Antibody substitutions against a bacterial DUF1904 protein

The target is a bacterial DUF1904 domain-containing protein: MPFIRFKGFESDFLHGISPVISEEFARLAEVAPEKVKLESLQVEAITNSPLSVEIYMFARDQEKHDAIASMIHHILAERGFPHTHIFFVLLSPSLYYKEGLPLQSISSSSGR

The starting binder is an antibody Fv: VH: QITLKESGPTLVKPTQTLTLTCTVSGFSPTNQTDHWIRQPPGKALEWLGVIFHNGIKKYNAAFMSRLTITKDNSKNQVVLTMNNMDPVDTATYYCARDTSSKFKFEYWGQGTLVTVSS VL: DIQMTQSPSSLSASVGDRVTITCKASQDVYNLLAWYQQKPGKAPKLLIYDASKRHTGVPDRFSGSGYGTDFTFTISSLQPEDIATYFCQQALSPPLTFGQGTKLEIK

Co-folded model of the target and the binder:
Amino acid sequence: MPFIRFKGFESDFLHGISPVISEEFARLAEVAPEKVKLESLQVEAITNSPLSVEIYMFARDQEKHDAIASMIHHILAERGFPHTHIFFVLLSPSLYYKEGLPLQSISSSSGR
Amino acid sequence: QITLKESGPTLVKPTQTLTLTCTVSGFSPTNQTDHWIRQPPGKALEWLGVIFHNGIKKYNAAFMSRLTITKDNSKNQVVLTMNNMDPVDTATYYCARDTSSKFKFEYWGQGTLVTVSS
Amino acid sequence: DIQMTQSPSSLSASVGDRVTITCKASQDVYNLLAWYQQKPGKAPKLLIYDASKRHTGVPDRFSGSGYGTDFTFTISSLQPEDIATYFCQQALSPPLTFGQGTKLEIK
């Protein structure tokens, strides 16, 4: 499920780091590697907008969030991007839909 | 067409400071990432360090105490300074451009042989 | 530091032969590996990046494969102008490191 959106980075750069990001993210988040989705967003900075990474996922404990953010920061910093802002957008399985159905039904959950 | 060219002294005495300048010509005005790499005669290439498009630097730990890389965007130049030269530092010195910070060296200067001897 | 070990250190082959050079990384570098050609007195020339992608203008007789720690560089049909030393380079993390090289000669 996780979507990792890199904002303001060059596409060729992201293609170069995608194997290491995907594999390390999958290991730390405990998801299958094929579920990790890396995306590039081109942005126009209107004010002082830093490069950023948005991470859409279901919640983990704080230690896992910290480890994921630290891993992404380290890879980016080694390659000349130490000031990237990284933040999580945490989703609920009951509000994540595939083919029109939520991954976790609230009505099913509440009736059992 | 981007062209890189190293310039500086070809003979340096032990303990002296080496300064090499990489001049980039034919380049579009976009800041780019540039590296310094050397090759001792008959030996493997050795990565010395990088200066990224935003001015951040990283050095090989083996040379970090005596190595400085700077950039002058107004002159389109990248400068290597290496203190306390020793005969083991005899090598051909290259500057190389890494167009996307992907750590692949797409453009190289012709290299300059620096001999360190008394 | 990630060590890169090439095999063989030298190789002699005839025009038209298939030539294979291997490179081993001391730790997982994923597909972040490049191959260079260097002729005497000249700077290295990038041939392959991301283990298998040919750089612009590189003839298709040059190819690469591998993932993780074991990588292969192949010249499908050796030409006289391919006489050079060939190096691998890991592109994962600084310090960037190179193989010791494979010197290719014509029989």
């Amino acid at each position: 499920m996780p979507f990792i959106r890199f904002k303001g980075f060059e596409s060729d750069f992201l293609h170069g780091i995608s194997p290491v990001i995907s594999e390390e993210f999958a290991r730390l988040a405990e998801v299958a590697p094929e579920k990790v989705k890396l995306e590039s967003l081109q942005v126009e900075a209107i004010t002082n907008s830093p490069l950023s990474v948005e991470i859409y996922m279901f919640a983990r404990d704080q230690e896992k969030h910290d480890a994921i953010a630290s891993m992404i920061h380290h890879i980016l910093a080694e390659r000349g991007f130490p000031h990237t802002h990284i933040f999580f957008v945490l989703l609920s399985p009951s509000l994540y839909y595939k083919e029109g159905l939520p991954l976790q039904s609230i009505s099913s959950s509440s009736g059992r | 067409q981007i062209t890189l060219k190293e310039s500086g002294p070809t003979l340096v005495k032990p303990t002296q400071t080496l300064t090499l300048t990489c001049t980039v010509s034919g380049f579009s005005p976009t800041n780019q990432t540039d590296h310094w790499i050397r090759q001792p005669p008959g030996k493997a290439l050795e990565w010395l360090g990088v200066i990224f498009h935003n001015g951040i630097k990283k050095y090989n730990a083996a040379f970090m105490s005596r190595l400085t890389i700077t950039k002058d965007n107004s002159k389109n130049q990248v400068v290597l300074t290496m203190n306390n030269m020793d005969p083991v530092d005899t090598a051909t010195y290259y500057c190389a451009r890494d167009t996307s910070s992907k750590f692949k060296f797409e453009y190289w200067g012709q290299g300059t042989l620096v001999t360190v001897s008394s | 530091d990630i060590q890169m070990t090439q095999s063989p250190s030298s190789l002699s082959a005839s025009v038209g032969d298939r030539v294979t050079i291997t490179c081993k990384a001391s730790q997982d570098v994923y597909n972040l590996l490049a191959w260079y050609q260097q002729k005497p007195g000249k700077a290295p020339k990038l041939l392959i990046y991301d283990a298998s992608k040919r750089h612009t203008g590189v003839p298709d007789r040059f190819s690469g494969s591998g993932y993780g720690t074991d990588f292969t560089f192949t010249i499908s049909s050796l030409q006289p102008e391919d006489i050079a030393t060939y190096f691998c380079q890991q592109a994962l993390s600084p310090p960037l490191t190179f193989g010791q090289g494979t010197k290719l000669e014509i029989k």

The site has two parts: a helical stretch from target Asp12 to Glu24, and a helix end bearing Glu78 and Arg79 that runs into a loop from Gly80 to His83. Light-chain CDR1 meets the first part, heavy-chain CDR2 and light-chain CDR3 meet the second, and heavy-chain CDR3 spans both. Numbering is sequential along each chain and follows no antibody scheme. All structures and binding effects here are computed, and none has been tested experimentally.

Problem 1. How do heavy-chain Lys102Asn and Phe103Leu affect the starting design?

Solution. The mutant is predicted to bind much more tightly and becomes the current lead. Where the lysine rests against target Asp12 and Phe13, asparagine hydrogen-bonds to the Asp12 backbone and touches Phe13 and Gly16. Leucine keeps the phenylalanine's contact with target Arg79 but gives up Glu78. Smaller side chains may let this loop sit closer, though neither substitution can be credited separately.

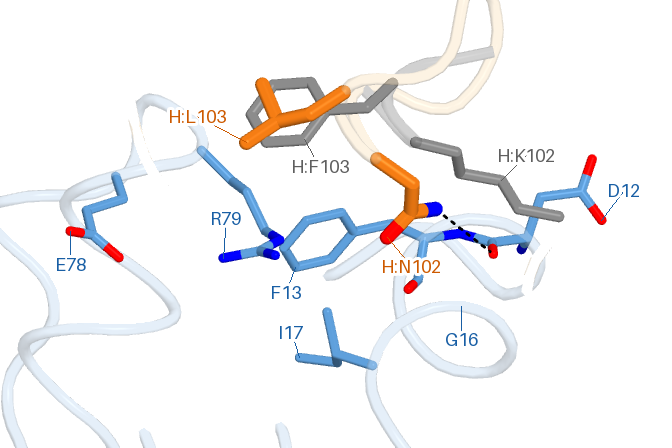
Heavy-chain Lys102Asn and Phe103Leu near target Asp12, Phe13 and Arg79, with old side chains gray, new ones orange and target residues blue. These views use one predicted model apiece and draw its polar contacts as dashes; the description keeps to bonds found in a majority of the models.

Problem 2. What follows from heavy-chain Asn102Tyr with light-chain Leu92Thr?

Solution. Computed binding goes down sharply, so the current lead stays. Tyrosine hydrogen-bonds to the target backbone at Asp12 and Gly16, and threonine preserves the leucine's backbone bond to target Arg79. Elsewhere, light-chain Tyr67 loses its hydrogen bond to target Glu23. The local contacts do not explain so large a drop.

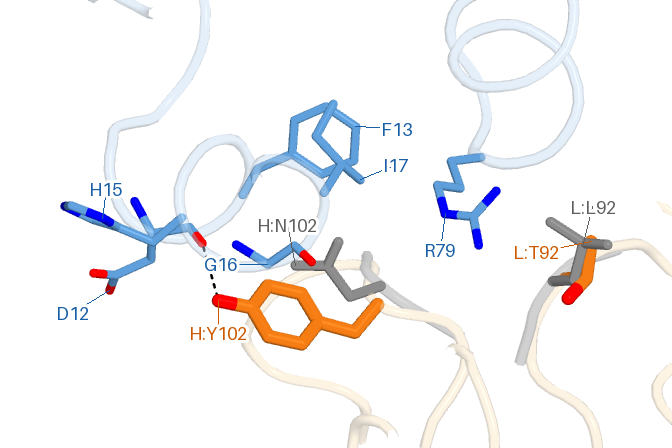
Heavy-chain Asn102Tyr and light-chain Leu92Thr beside target Asp12, Gly16 and Arg79.

Problem 3. How does a mutant with heavy-chain Phe52Val and Asn54Thr fare?

Solution. It is predicted to bind more weakly and is set aside. Phenylalanine covers target Arg79 and Gly80, whereas valine reaches only Gly80. Threonine fails to replace the asparagine's hydrogen bond to the Gly80 backbone. Both short, branched side chains probably lack the reach this loop requires.

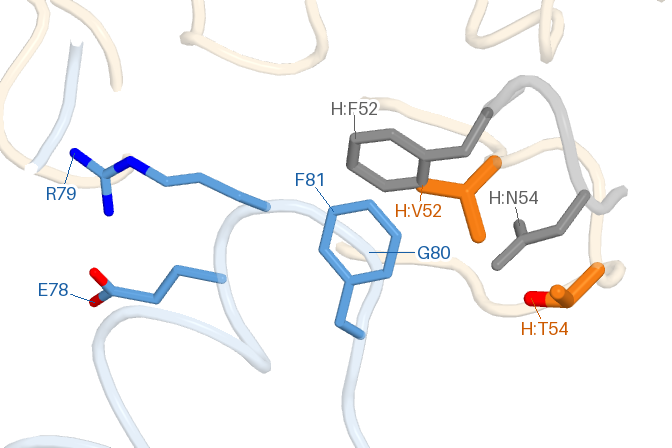
Heavy-chain Phe52Val and Asn54Thr near target Arg79 and Gly80.

Problem 4. What do heavy-chain Phe52Tyr and light-chain Tyr30Phe do together?

Solution. Computed binding is essentially unchanged, and neither is kept. The new tyrosine retains target Arg79 and Gly80 and adds a hydrogen bond to the Glu78 backbone. The new phenylalanine lies against target Val20, Glu23 and Glu24, but has no hydroxyl to bond with Glu24. Gain and loss may cancel, or the rings may matter more than their hydroxyls.

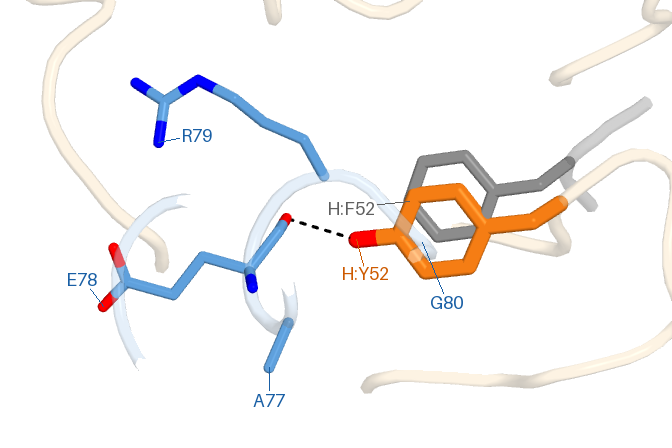
Heavy-chain Phe52Tyr beside target Glu78, Arg79 and Gly80.

Problem 5. What is the effect of heavy-chain Gln32Leu with light-chain Leu32Phe?

Solution. Computed binding goes up, and both substitutions join the current lead. Light-chain Phe32 keeps the old contact with target Val20 and also reaches Arg79, whose positive charge can interact favorably with an aromatic ring. Heavy-chain Lys58 gains a salt bridge to target Glu78. Heavy-chain position 32 makes no stable target contact before or after, though it could contribute indirectly.

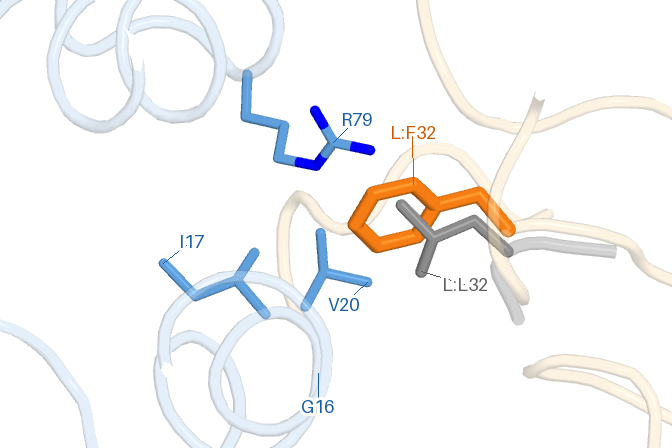
Light-chain Leu32Phe near target Val20 and Arg79.

Problem 6. How do light-chain Tyr30Arg and Phe32Met compare with the current lead?

Solution. This mutant is predicted to bind far more weakly and is dropped. Arginine replaces the tyrosine's hydrogen bond with salt bridges to target Glu23 and Glu24, while methionine keeps target Val20 and Arg79 and adds Ile17. The heavy-chain Lys58 salt bridge disappears. Flexible side chains may cost more to hold in place than rings, even when charges match.

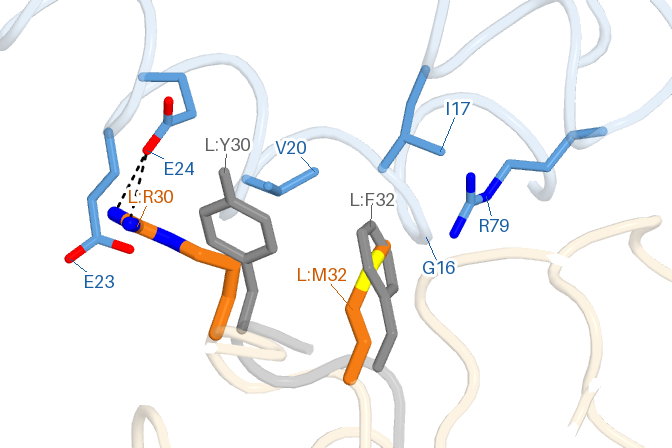
Light-chain Tyr30Arg and Phe32Met with target Val20, Glu23, Glu24 and Arg79.

Problem 7. What happens with light-chain Leu92Pro and Ser93Thr?

Solution. Computed binding falls steeply, leaving the current lead in place. The leucine's backbone hydrogen bond to target Arg79 is lost, and proline only grazes that residue. Threonine gives up the serine's contact with target Glu78. Proline restricts backbone geometry, so it plausibly distorts a loop that binds through its main chain.

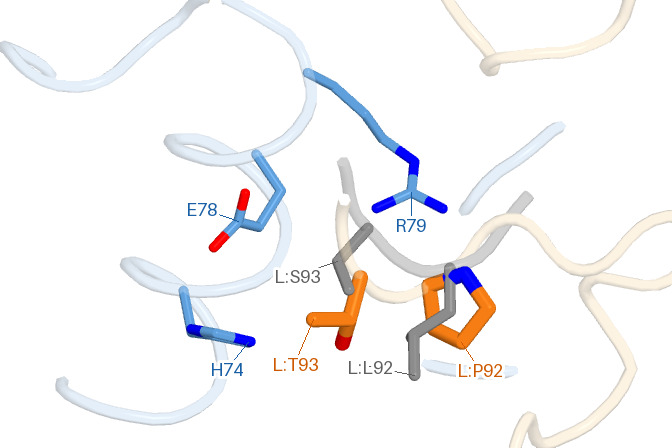
Light-chain Leu92Pro and Ser93Thr near target His74, Glu78 and Arg79.

Problem 8. What comes of heavy-chain Lys104Arg with light-chain Phe32Tyr?

Solution. Much weaker binding is predicted, and neither substitution is retained. Heavy-chain position 104 has no lasting target contact in either form. Tyrosine hydrogen-bonds to the target backbone at Gly16, Ile17 and Val20 but leaves Arg79, and the heavy-chain Lys58 salt bridge breaks. Satisfying the hydroxyl may pull the ring from a more useful position.

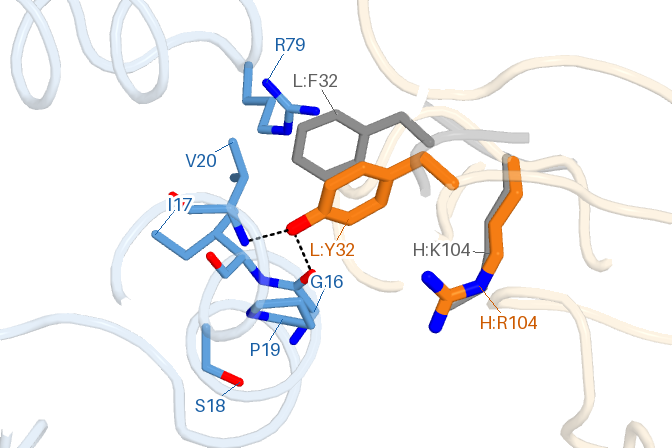
Light-chain Phe32Tyr and heavy-chain Lys104Arg with target Gly16, Ile17, Val20 and Arg79.

Problem 9. How do heavy-chain Asn102Met and Leu103Glu change binding?

Solution. Computed binding goes down greatly, so the mutant is discarded. In the current lead, the asparagine bonds to the backbone of target Phe13; methionine touches Phe13, Gly16 and Ile17 without that bond. Glutamate merely brushes target Arg79, against which leucine sits steadily. Neighboring target Glu78 and the cost of shedding water may offset any charge attraction.

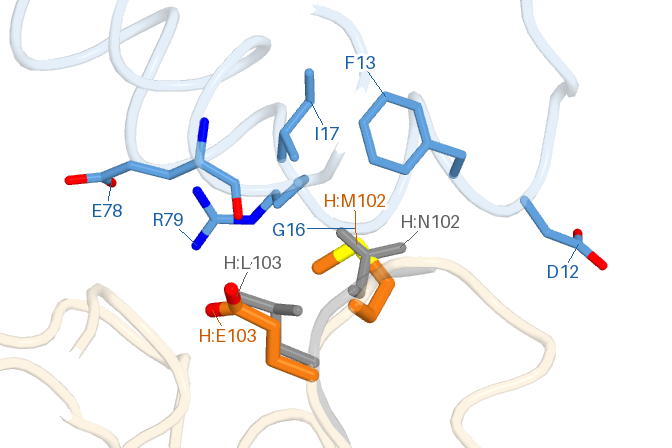
Heavy-chain Asn102Met and Leu103Glu near target Phe13, Gly16, Glu78 and Arg79.

Problem 10. What results from heavy-chain His53Phe with light-chain Phe32Leu?

Solution. The mutant is predicted to bind more weakly, and the current lead stands. Histidine and its replacement both contact target Phe81. Leucine holds target Val20 but loses Arg79, and the heavy-chain Lys58 salt bridge goes too. This supports a role for light-chain Phe32 without isolating it.

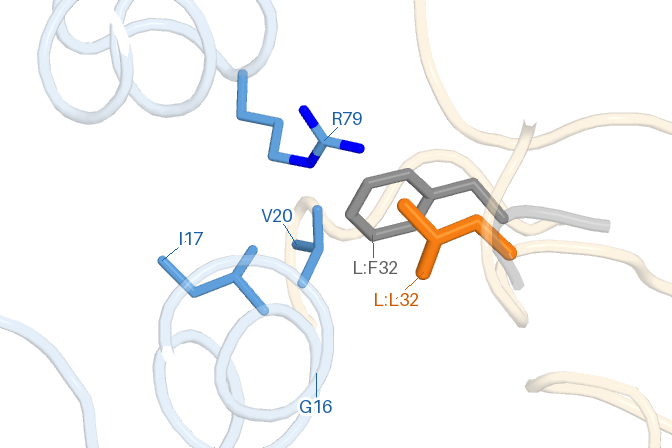
Light-chain Phe32Leu beside target Val20 and Arg79.

Problem 11. How does heavy-chain Phe52Thr fare with light-chain Pro94Asn?

Solution. Computed binding drops a long way, and both are rejected. Asparagine turns the proline's contact with target Glu78 into hydrogen bonds. Threonine, however, loses target Arg79 and scarcely reaches Gly80, while heavy-chain His53 and Asn54 lose their respective interactions with target Phe81 and Gly80. The missing ring may help seat heavy-chain CDR2.

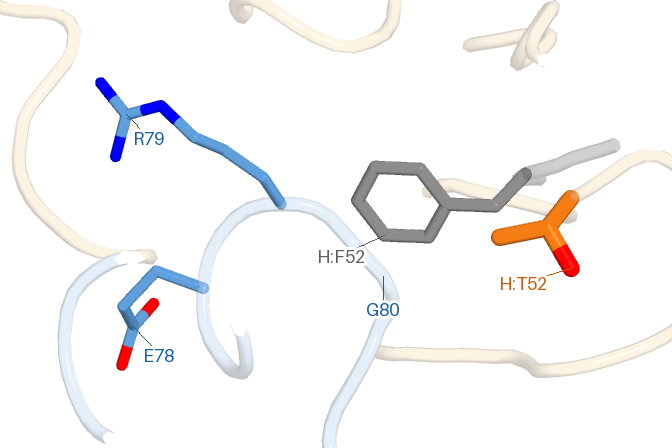
Heavy-chain Phe52Thr near target Glu78, Arg79 and Gly80.

Problem 12. What do heavy-chain Ser101Met and light-chain Tyr30Asp do?

Solution. The mutant is expected to bind much more weakly and goes no further. Methionine settles against target Phe13 and Phe81, where serine makes little contact. Aspartate keeps target Val20 but replaces the tyrosine's hydrogen bond to Glu24 with a nearby negative charge. Repulsion and loss of the ring probably outweigh any gain from methionine.

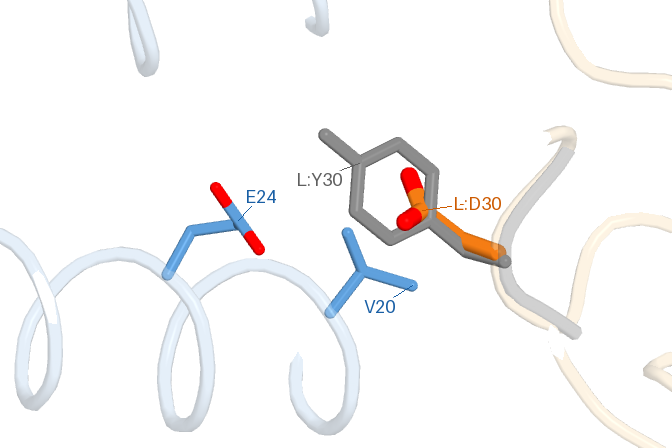
Light-chain Tyr30Asp beside target Val20 and Glu24.

Problem 13. What follows from heavy-chain Ile56Leu and Asn102Tyr?

Solution. Computed binding goes far down, so the current lead remains. Leucine touches target Pro82 as isoleucine does. Tyrosine keeps the asparagine's bond to the target Phe13 backbone and also bonds to that of Asp12, but the heavy-chain Lys58 salt bridge is lost. With Problem 2, this suggests that the tyrosine's bulk disturbs the fit elsewhere.

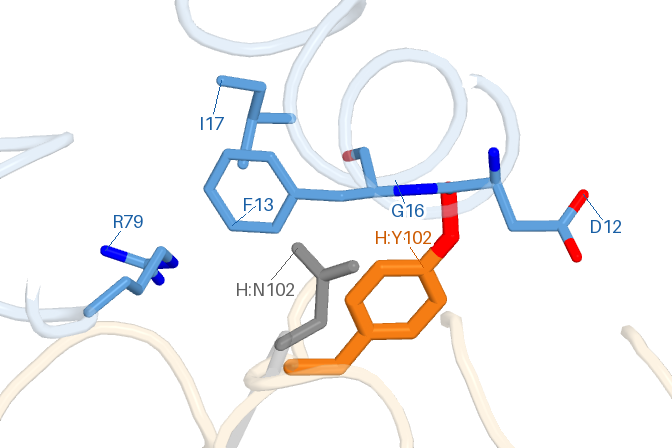
Heavy-chain Asn102Tyr near target Asp12, Phe13 and Gly16.

Problem 14. How do light-chain Asn31Tyr and Ser93Arg affect the current lead?

Solution. Predicted binding stays about level, and the mutant is not adopted. Tyrosine lies against target Pro19 and Val20, which asparagine only skims, and bonds to the Gly16 and Val20 backbone. Arginine contacts target Glu78 as serine does, without a salt bridge. Light-chain Tyr67 loses its packing against target Glu23, perhaps offsetting the gains.

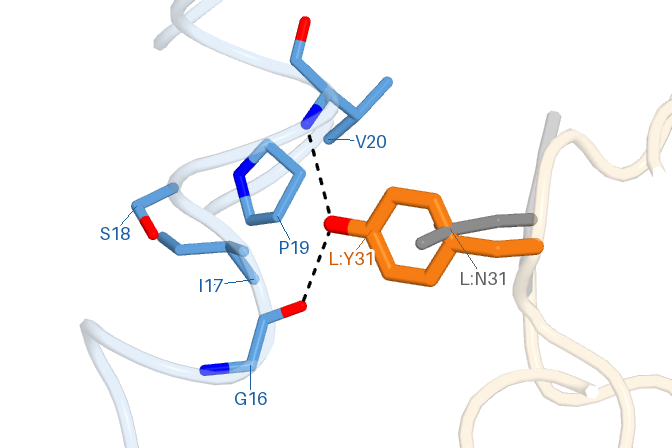
Light-chain Asn31Tyr beside target Gly16, Pro19 and Val20.

Problem 15. What is the effect of light-chain Phe32Tyr and Ala91Tyr?

Solution. Computed binding goes down, and neither is carried forward. Light-chain Tyr91 preserves the alanine's backbone bond to target Arg79. Light-chain Tyr32 again trades Arg79 for hydrogen bonds to the target helix backbone, and the heavy-chain Lys58 salt bridge again breaks. That trade appears unfavorable in both mutants that make it.

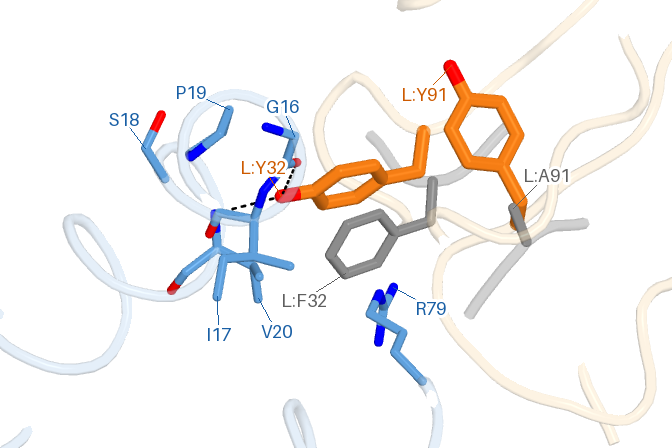
Light-chain Phe32Tyr and Ala91Tyr with target Gly16, Val20 and Arg79.

Problem 16. What happens with heavy-chain Leu103Tyr and light-chain Asn31Trp?

Solution. The mutant is predicted to bind far more weakly and is set aside. Tyrosine keeps the leucine's contact with target Arg79 and bonds to the Glu78 backbone, while tryptophan firms up contact with target Pro19. Yet the heavy-chain Lys58 salt bridge vanishes, as does the packing of light-chain Tyr30 against target Glu24 and light-chain Ser93 against target Glu78. The large rings may displace their neighbors.

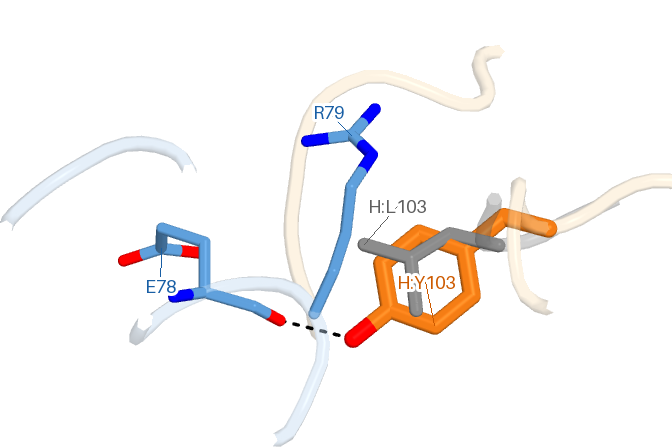
Heavy-chain Leu103Tyr near target Glu78 and Arg79.

Problem 17. How does heavy-chain Ser101Asp fare with light-chain Tyr30Asp?

Solution. Computed binding goes down sharply, and the current lead is kept. The mutant cannot be placed reliably on the target, so its contacts are unknown. The replaced serine makes only glancing contact, whereas the tyrosine engages target Val20 and Glu24. Added negative charge near an acidic site is a plausible cause.

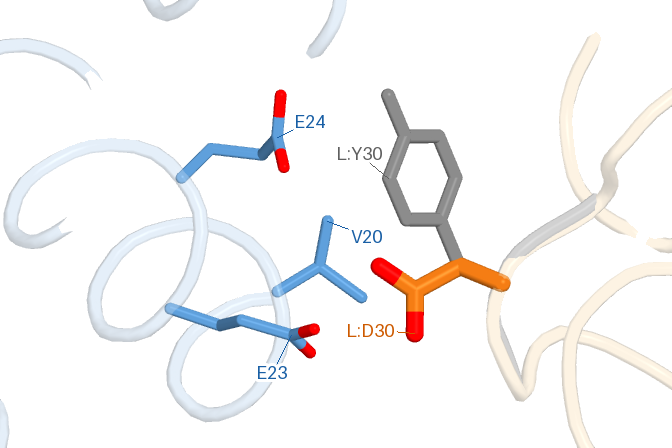
Light-chain Tyr30Asp near target Val20, Glu23 and Glu24, with the mutant overlaid on the current lead's pose.

The best design overall is the mutant from Problem 5, which is predicted to bind much more tightly than the start and has a confidently modeled interface. It carries heavy-chain Gln32Leu, Lys102Asn and Phe103Leu, and light-chain Leu32Phe.

Its sequence is: VH: QITLKESGPTLVKPTQTLTLTCTVSGFSPTNLTDHWIRQPPGKALEWLGVIFHNGIKKYNAAFMSRLTITKDNSKNQVVLTMNNMDPVDTATYYCARDTSSNLKFEYWGQGTLVTVSS VL: DIQMTQSPSSLSASVGDRVTITCKASQDVYNFLAWYQQKPGKAPKLLIYDASKRHTGVPDRFSGSGYGTDFTFTISSLQPEDIATYFCQQALSPPLTFGQGTKLEIK

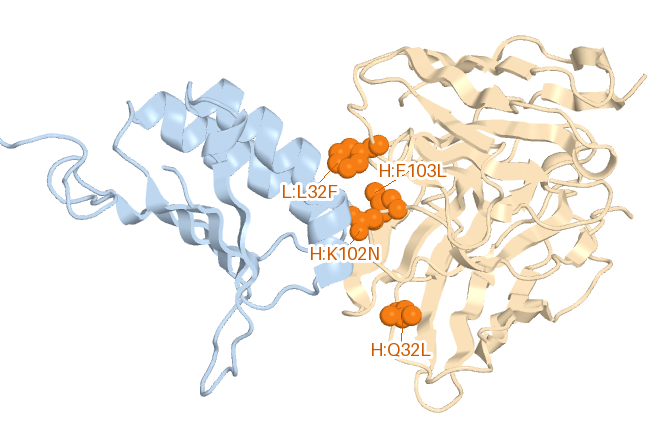
The final complex, with the target pale blue, the binder pale orange and side chains that differ from the start as orange spheres.

Because the substitutions come in pairs, preferences at single positions are inferences. The predictions favor surrounding target Arg79 with phenylalanine at light-chain 32, leucine at heavy-chain 103, an aromatic ring at heavy-chain 52 and backbone hydrogen bonds from light-chain 91 and 92. Alongside these, heavy-chain Lys58 pairs with target Glu78, and heavy-chain His53, Asn54 and Ile56 hold the target loop from Gly80 to Pro82. On the helical stretch, they favor compact, polar asparagine at heavy-chain 102 and an aromatic ring at light-chain 30 against target Val20 and Glu24, with light-chain Tyr67 bonding to target Glu23.

The predictions disfavor either charge at light-chain 30, tyrosine or aliphatic side chains at light-chain 32, and proline at light-chain 92. In the heavy chain, they disfavor short side chains at 52, long or bulky ones at 102, and acidic or aromatic ones at 103. Extra hydrogen bonds and salt bridges seem to offer little when they unsettle the existing fit.